# Fitting an antibody to an ArsR family regulator

The starting design is an antibody Fv that sits against loops, a helix and a strand of a Streptomyces ArsR family transcriptional regulator. Nothing here was made or tested; all structures and outcomes are computed.

Target: MAATPAADPAAEPAHPDVDRPHVDRLELVEVLAALGHPVRLEIVRRLASGSEAFCGEVVPDLPRSSVTHHLKTLYESGVITRRPAGRRLYLALRRDDLELRFPGLLALVLG

Starting design: VH: QITLKESGPTLVKPTQTLTLTCTFSGFSLTELGVGVSWIRQPPGKALEWLASITSSDVKRYNPSLKSRLTVTKDTSKNQVVLTMTNMDPVDTATYYCARDDDYDLDYWGQGTLVTVSS VL: DIQMTQSPSSLSTSVGDRVTITCRASQDIGKYVAWYQQKPGKAPKLLIYDASTLESGVASRFSGSGSGTDFTFTISSLQPEDVATYFCQQDNYYRYTFGQGTKLEIK

Predicted complex (target, then binder):
């Protein structure tokens, strides 16, 4: 990251995006590990059908504490983005970044 | 300014169906993550959650009352409607609607007392 | 179904005293507890969410703490206008459950 200017290292955001890896730092093994859980696969499938989803409705039958854990794993691996708006948190799949870095991966996983 | 107000009958006979309308202003059910919840409180007793509906039309019901409850919305009118069948004197309570913003019930209506008696 | 048990059920104390109310969840609910104030004849008012986050416009003498199963609500210096019933609520799961309430009175 420090050697490559593609990332935005100067920003110190007040919200959870600070730990998200830049696209050129995505690692296949970390993405696959993040996708290697039934709950996280369900989250990804839901996000694949639209642009953004509200975190409280992405897996509505799970407690918030459980969903938060899975979202952290998906976020830190670089699979999703998180956008705070007031006390709500919106989620989106990093579709273009994942396709750029790992062509065909999302189609295989969602297939 | 966010406000909610409950309207409907204040006296209901046993076995009848109660229909309550929540009319609100200052927000709409168009943003993801925003909803309305219904809560009741028997005189001098604890609050009991009844039902919720979200902007995405996700409906949730208290499991102990699920067979008796229906919640619907009319987004263009800023209204949410609760229907509760087979009313009984034990259902006498103040009924509230509240804005549900990411699980926080941050704005409440004034409540309406519904008395169930013969 | 998550049960919320409040203690004490009632409390009588003096203006200026520190007030502590506890709430215990029947299972781990993370930080997902809200606290409400309800004055006689009025709707509940949200004071605290996420166990410790003060709702906008709420006086700083109110505070909350805890995680897991044990939660505490505190009024640092009781004021006459704080006479009310206080409720905890779990919102870790969409089927909200409330504590039975703590009635706070002034001696």
């Amino acid at each position: 990251m420090a050697a490559t200017p593609a990332a935005d290292p100067a920003a110190e955001p007040a919200h959870p995006d600070v730990d998200r890896p830049h696209v050129d730092r995505l690692e296949l093994v970390e993405v696959l590990a993040a996708l290697g859980h039934p709950v996280r696969l369900e989250i990804v499938r839901r996000l694949a059908s639209g642009s953004e989803a509200f975190c409280g409705e992405v897996v509505p039958d799970l407690p918030r504490s459980s969903v938060t854990h899975h979202l952290k794993t998906l976020y830190e691996s670089g699979v999703i983005t998180r956008r705070p708006a007031g006390r709500r948190l919106y989620l989106a799949l990093r579709r273009d970044d994942l396709e750029l870095r790992f062509p065909g991966l999302l189609a295989l996983v969602l297939g | 300014q966010i406000t909610l107000k409950e309207s409907g009958p204040t006296l209901v006979k046993p076995t009848q169906t109660l229909t309550l309308t929540c009319t609100f202003s200052g927000f709409s059910l168009t943003e993801l993550g925003v909803g309305v919840s219904w809560i009741r409180q028997p005189p001098g007793k604890a609050l009991e959650w009844l039902a919720s509906i979200t902007s995405s039309d996700v409906k949730r019901y208290n499991p102990s009352l699920k067979s008796r409850l229906t919640v619907t919305k009319d987004t263009s009118k800023n209204q949410v409607v609760l229907t509760m069948t087979n009313m009984d004197p034990v259902d006498t309570a103040t009924y509230y609607c509240a804005r549900d913003d990411d699980y926080d019930l941050d704005y409440w209506g004034q409540g309406t007392l519904v008395t169930v008696s013969s | 179904d998550i049960q919320m048990t409040q203690s004490p059920s009632s409390l009588s104390t003096s203006v200026g005293d520190r007030v502590t109310i506890t709430c215990r969840a029947s299972q781990d609910i993370g930080k997902y507890v809200a606290w409400y104030q309800q004055k006689p004849g009025k709707a509940p008012k949200l004071l605290i969410y996420d166990a410790s986050t003060l709702e906008s416009g709420v006086a700083s003498r109110f505070s909350g703490s805890g995680s897991g199963t044990d939660f505490t609500f505190t009024i640092s210096s009781l004021q006459p206008e704080d006479v009310a019933t206080y409720f905890c609520q779990q919102d870790n799961y969409y089927r909200y459950t409330f504590g039975q309430g703590t009635k706070l009175e002034i001696k």

Numbering runs sequentially along each chain, without an antibody scheme. The acidic heavy-chain CDR3 loop faces target Arg64, Arg87 and Arg88, while the light chain meets the target around Pro63 and Ser65.

## 1. Heavy-chain S56Y, light-chain Y93R

Heavy-chain Ser56 hydrogen-bonds to target Glu57, and light-chain Tyr93 rests against target Leu62 and Pro63. Is the variant predicted to bind more tightly or more loosely than the start?

Far more loosely. It has no reliable pose, so contacts cannot explain the loss.

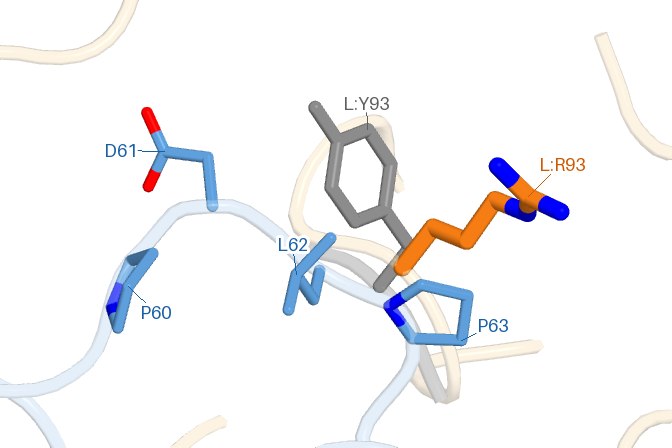
Light-chain Y93R, old side chain gray and new orange, with target Pro60 through Pro63 in blue. Dashes in these pictures mark polar contacts in a single prediction; the text counts only contacts that most of the models share.

## 2. Light-chain Y32R and N92M

Both original residues contact target Arg64 and Ser65, and light-chain Tyr32 also hydrogen-bonds to target Thr68. Does the variant retain less predicted affinity?

Yes, far less. Its placement is uncertain, though a new arginine could repel target Arg64.

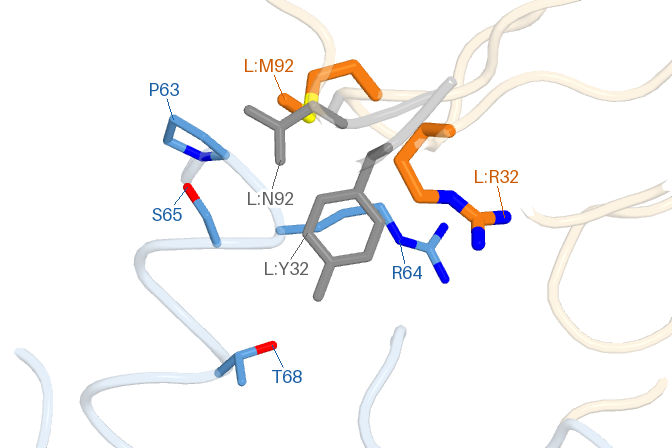
Light-chain Y32R and N92M beside target Arg64, Ser65 and Thr68.

## 3. Heavy-chain L32Q, light-chain Y32Q

The backbone of heavy-chain Leu32 hydrogen-bonds to target Arg88 and Tyr90, while light-chain Tyr32 lies against the target helix. Would glutamines here be expected to bind less well?

Yes, much less well. No dependable pose emerges to show why.

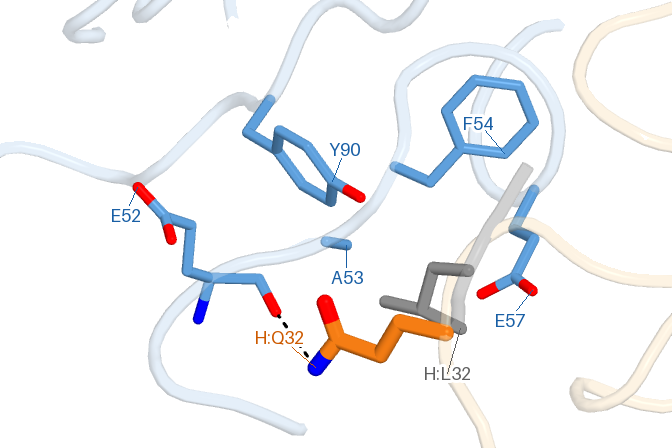
Heavy-chain L32Q near target Ala53, Phe54 and Tyr90.

## 4. Heavy-chain L32E, light-chain E55Q

Heavy-chain Leu32 holds the target strand, and light-chain Glu55 forms a salt bridge with target Arg87. Do these substitutions mature predicted affinity?

No, it stays about flat, and the start remains the best design so far. Heavy-chain Glu32 keeps the backbone bond to target Arg88, meets Phe54 and hydrogen-bonds to Tyr90. That may offset losses, including the light-chain salt bridge.

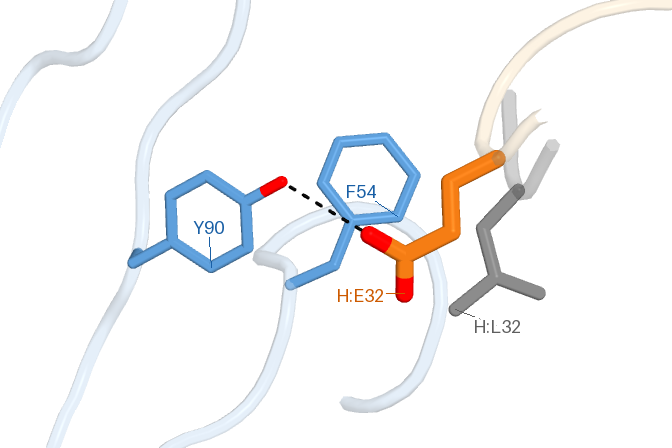
Heavy-chain L32E with target Phe54 and Tyr90, the old binder overlaid on the new pose.

## 5. Heavy-chain D102G and D104I

Heavy-chain Asp102 lies against target Phe54, Arg87 and Arg88 and pairs with Arg64. Heavy-chain Asp104 pairs with target Arg87. Is the predicted effect beneficial, detrimental or neutral?

Beneficial, and both substitutions carry forward. The glycine only grazes target Phe54, while the isoleucine leans on Arg87. The pose shifts, adding packing against target Tyr90 and Glu57. A better fit may outweigh the lost salt bridges, though neither substitution is tested alone.

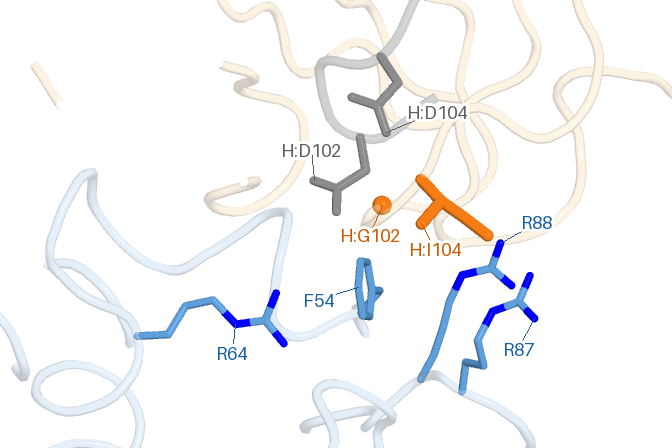
Heavy-chain D102G and D104I among target Phe54, Arg64, Arg87 and Arg88.

## 6. Light-chain D91N and R95P

Light-chain Asp91 and Arg95 form salt bridges with target Arg64 and Asp61, respectively. Is modelled binding tighter or looser than in the best design so far?

Tighter, so both stay. The asparagine hydrogen-bonds to target Arg64, and the proline makes no lasting contact. The pose moves again, and added heavy-chain packing on target Ala53, Arg87 and Arg88 may explain the gain.

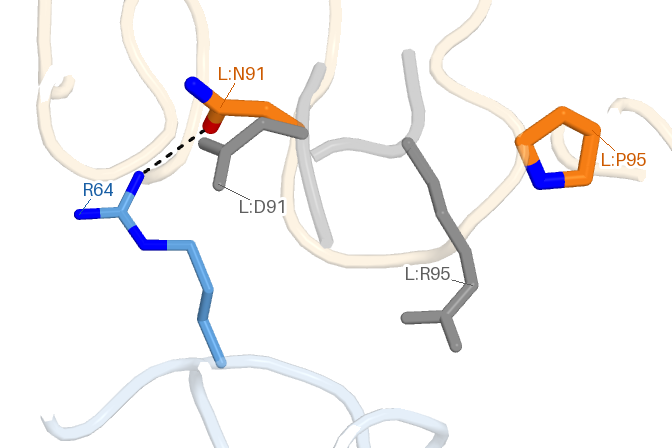
Light-chain D91N and R95P with target Arg64, the old binder overlaid on the new pose.

## 7. Heavy-chain L32M, light-chain Y32Q

Heavy-chain Leu32 now nestles against target Ala53 and Tyr90, while light-chain Tyr32 touches target Arg64, Ser65 and Thr68. Does the variant keep less computed affinity?

Yes, far less. The methionine loses packing on target Tyr90 and the backbone bond to Arg88. The glutamine reaches only target Arg64, which loses its salt bridge to light-chain Asp50. Every tested replacement of this tyrosine accompanies a large drop, suggesting its ring matters.

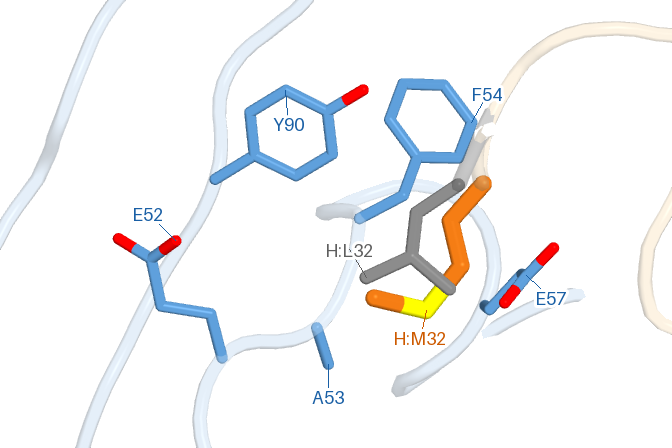
Heavy-chain L32M near target Ala53, Phe54 and Tyr90.

## 8. Heavy-chain L32M and G33V

Heavy-chain Leu32 bonds to the target strand, and neighbouring Gly33 just brushes target Phe54 and Arg88. Would this pair be expected to bind less well?

Yes, by a wide margin. The valine presses on target Phe54, Glu57 and Arg88, but heavy-chain Glu31 and Val34 lose their hold on that arginine. Added bulk probably displaces the loop.

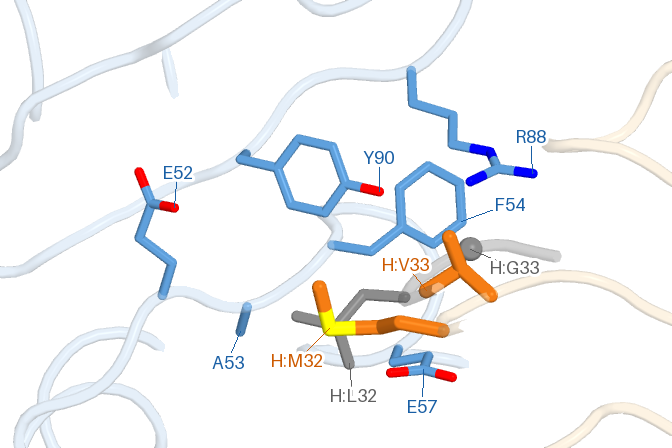
Heavy-chain L32M and G33V with target Phe54, Glu57, Arg88 and Tyr90.

## 9. Heavy-chain S56Y, light-chain Y49Q

Heavy-chain Ser56 hydrogen-bonds to target Glu57, and light-chain framework residue Tyr49 lies against target Arg87. Would this count as affinity maturation in the prediction?

No, predicted affinity erodes. The new tyrosine scarcely reaches target Glu57, and the glutamine trades packing on Arg87 for a hydrogen bond. Either change could be responsible.

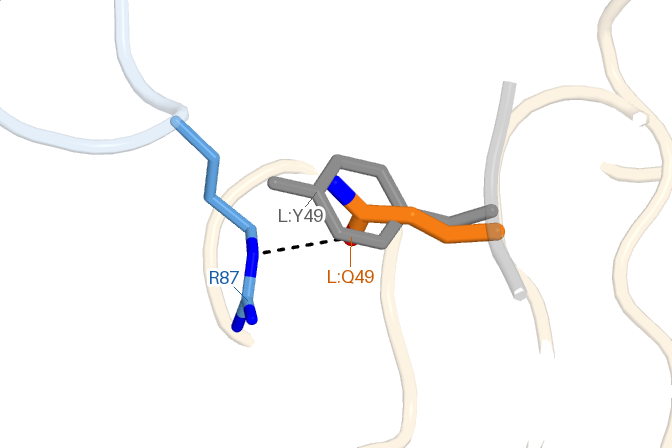
Light-chain Y49Q beside target Arg87.

## 10. Heavy-chain E31T and R60K

Heavy-chain Glu31 pairs with target Arg88, and heavy-chain Arg60 bonds to the target backbone at Gly56 and Pro60. Are the substitutions predicted to help, harm or do neither?

Neither, and they are set aside. The threonine skims target Arg88 and Tyr90, while the lysine keeps the Pro60 bond. The lost salt bridge appears dispensable.

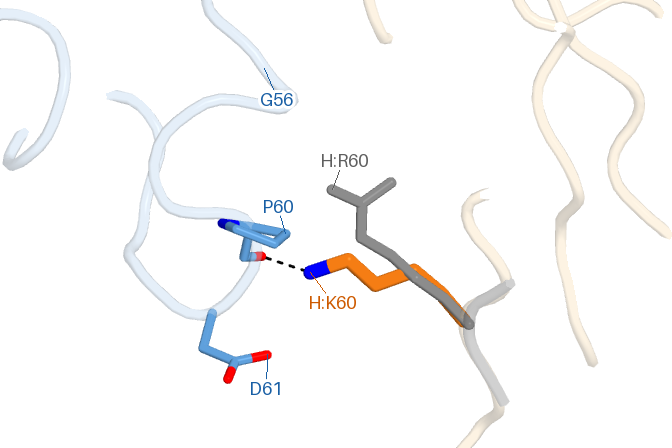
Heavy-chain R60K near target Gly56, Pro60 and Asp61.

## 11. Heavy-chain D100L, light-chain G30S

Neither original residue touches the target consistently. Is the variant a tighter or looser predicted binder?

Tighter, and it becomes the best design so far. The leucine makes no steady contact, the serine grazes target Ser65, and heavy-chain Tyr103 gains packing on target Cys55. These small changes do not clearly explain the improvement.

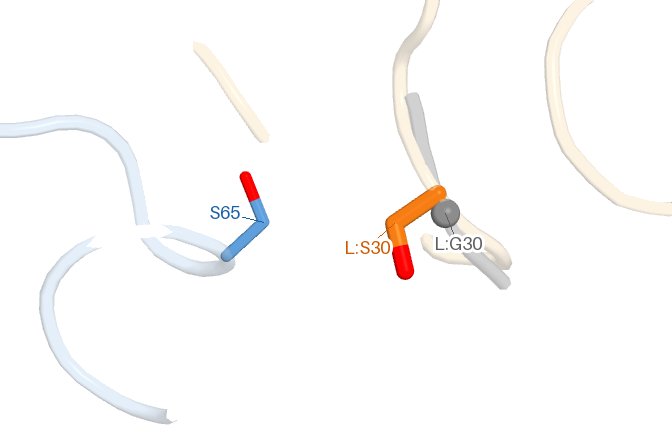
Light-chain G30S beside target Ser65.

## 12. Light-chain D50L and N92V

Light-chain Asp50 pairs with target Arg64, and light-chain Asn92 hydrogen-bonds to target Arg64 and Ser65. Does less predicted affinity remain?

Yes, far less, with no trustworthy pose. Neither new side chain can hydrogen-bond, which probably leaves this polar patch unsatisfied.

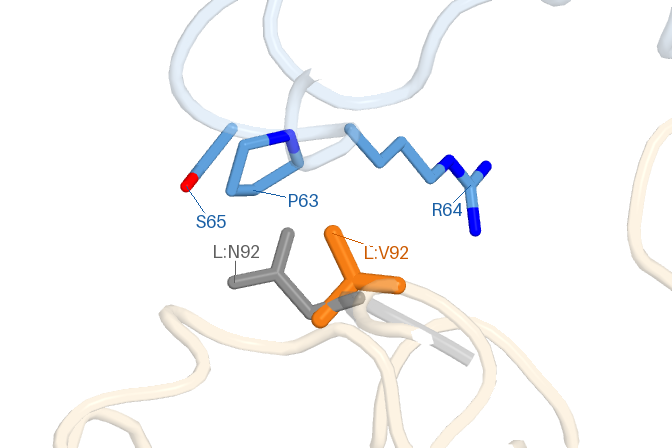
Light-chain N92V with target Pro63, Arg64 and Ser65, the variant overlaid on the earlier pose.

## 13. Heavy-chain L32R and Y103R

Heavy-chain Leu32 fits against target Glu52, Ala53 and Tyr90. Heavy-chain Tyr103 covers target Phe54, Cys55, Gly56 and Arg64. Should we expect weaker binding with arginines?

Yes, the prediction is much weaker. Both arginines bond to the target backbone but give up most of that packing. Extra positive charge may also suit this arginine-rich site poorly.

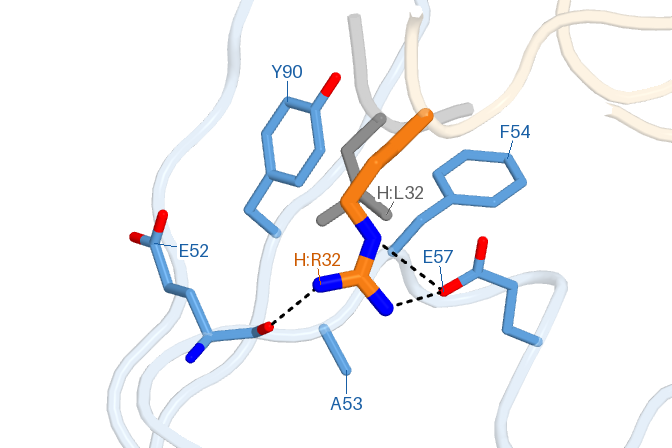
Heavy-chain L32R near target Glu52, Ala53 and Tyr90.

## 14. Light-chain K31M and E55D

Light-chain Lys31 has no stable target contact, while light-chain Glu55 pairs with target Arg87. Does computed affinity mature?

No, it holds roughly level, and neither substitution is kept. The shorter aspartate preserves the salt bridge, and the methionine's new contact with target Ala7 seems to add little.

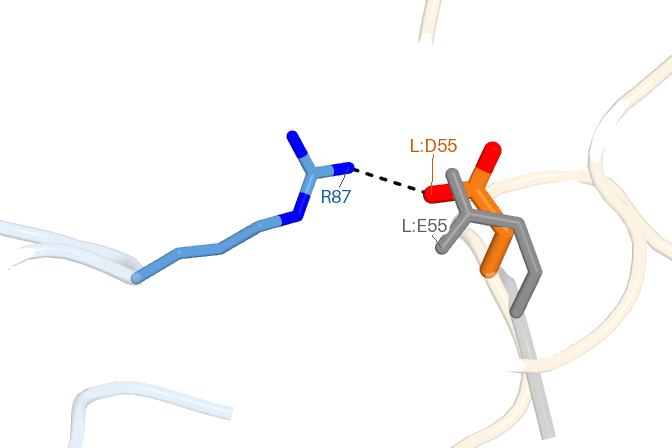
Light-chain E55D beside target Arg87.

## 15. Heavy-chain G33A and I104W

Heavy-chain Gly33 lightly touches target Phe54 and Arg88, and heavy-chain Ile104 rests on target Arg87. Is enlarging both predicted to be beneficial, detrimental or neutral?

Strongly detrimental. The alanine meets target Phe54, Arg88 and Tyr90, and the tryptophan stays on Arg87. However, heavy-chain Leu32 and Val34 lose contacts with target Arg88. As in trial 8, crowding at the glycine's position is plausible, though the tryptophan may contribute.

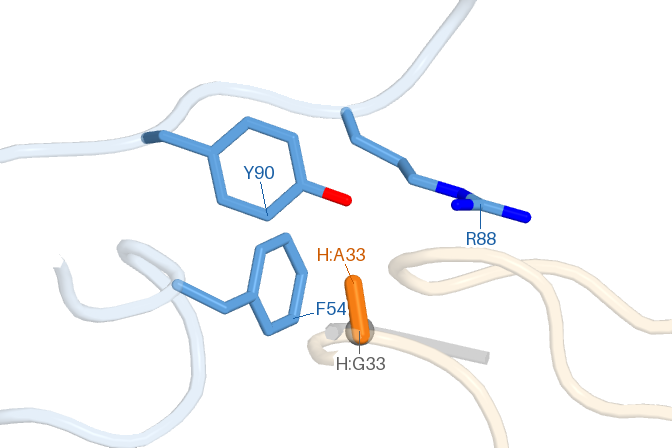
Heavy-chain G33A among target Phe54, Arg88 and Tyr90.

## What the target wants

The best design overall comes from trial 11 and is predicted to bind far better than the start. It carries heavy-chain D100L, D102G and D104I with light-chain G30S, D91N and R95P.

Final design: VH: QITLKESGPTLVKPTQTLTLTCTFSGFSLTELGVGVSWIRQPPGKALEWLASITSSDVKRYNPSLKSRLTVTKDTSKNQVVLTMTNMDPVDTATYYCARLDGYILDYWGQGTLVTVSS VL: DIQMTQSPSSLSTSVGDRVTITCRASQDISKYVAWYQQKPGKAPKLLIYDASTLESGVASRFSGSGSGTDFTFTISSLQPEDVATYFCQQNNYYPYTFGQGTKLEIK

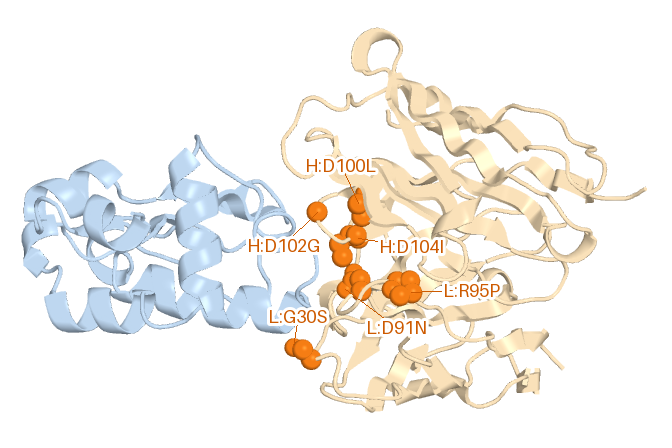
The final complex, target pale blue and binder pale orange, with substituted side chains as orange spheres.

Around target Arg64 and Ser65, the predictions favor an aromatic ring at light-chain Tyr32 and polar partners at light-chain Asp50, Asn91 and Asn92. Around target Arg87, they favor acids such as heavy-chain Asp101 and Asp106, mixed with packing from heavy-chain Ile104 and light-chain Tyr49. More acid is not automatically better, since every improving pair removes an aspartate.

The favored design covers the target's Glu52 to Glu57 loop with heavy-chain Leu32 and aromatic Tyr103, while the small hydroxyl side chains of heavy-chain Thr54 and Ser56 hydrogen-bond to it. Heavy-chain position 32 also holds the target strand through its backbone, and tolerates glutamate in one pairing.

Because substitutions come in pairs, individual roles remain inferences. Still, the predictions argue against enlarging heavy-chain Gly33, replacing interface tyrosines with arginine or glutamine, and swapping the polar partners of target Arg64 for hydrophobic ones.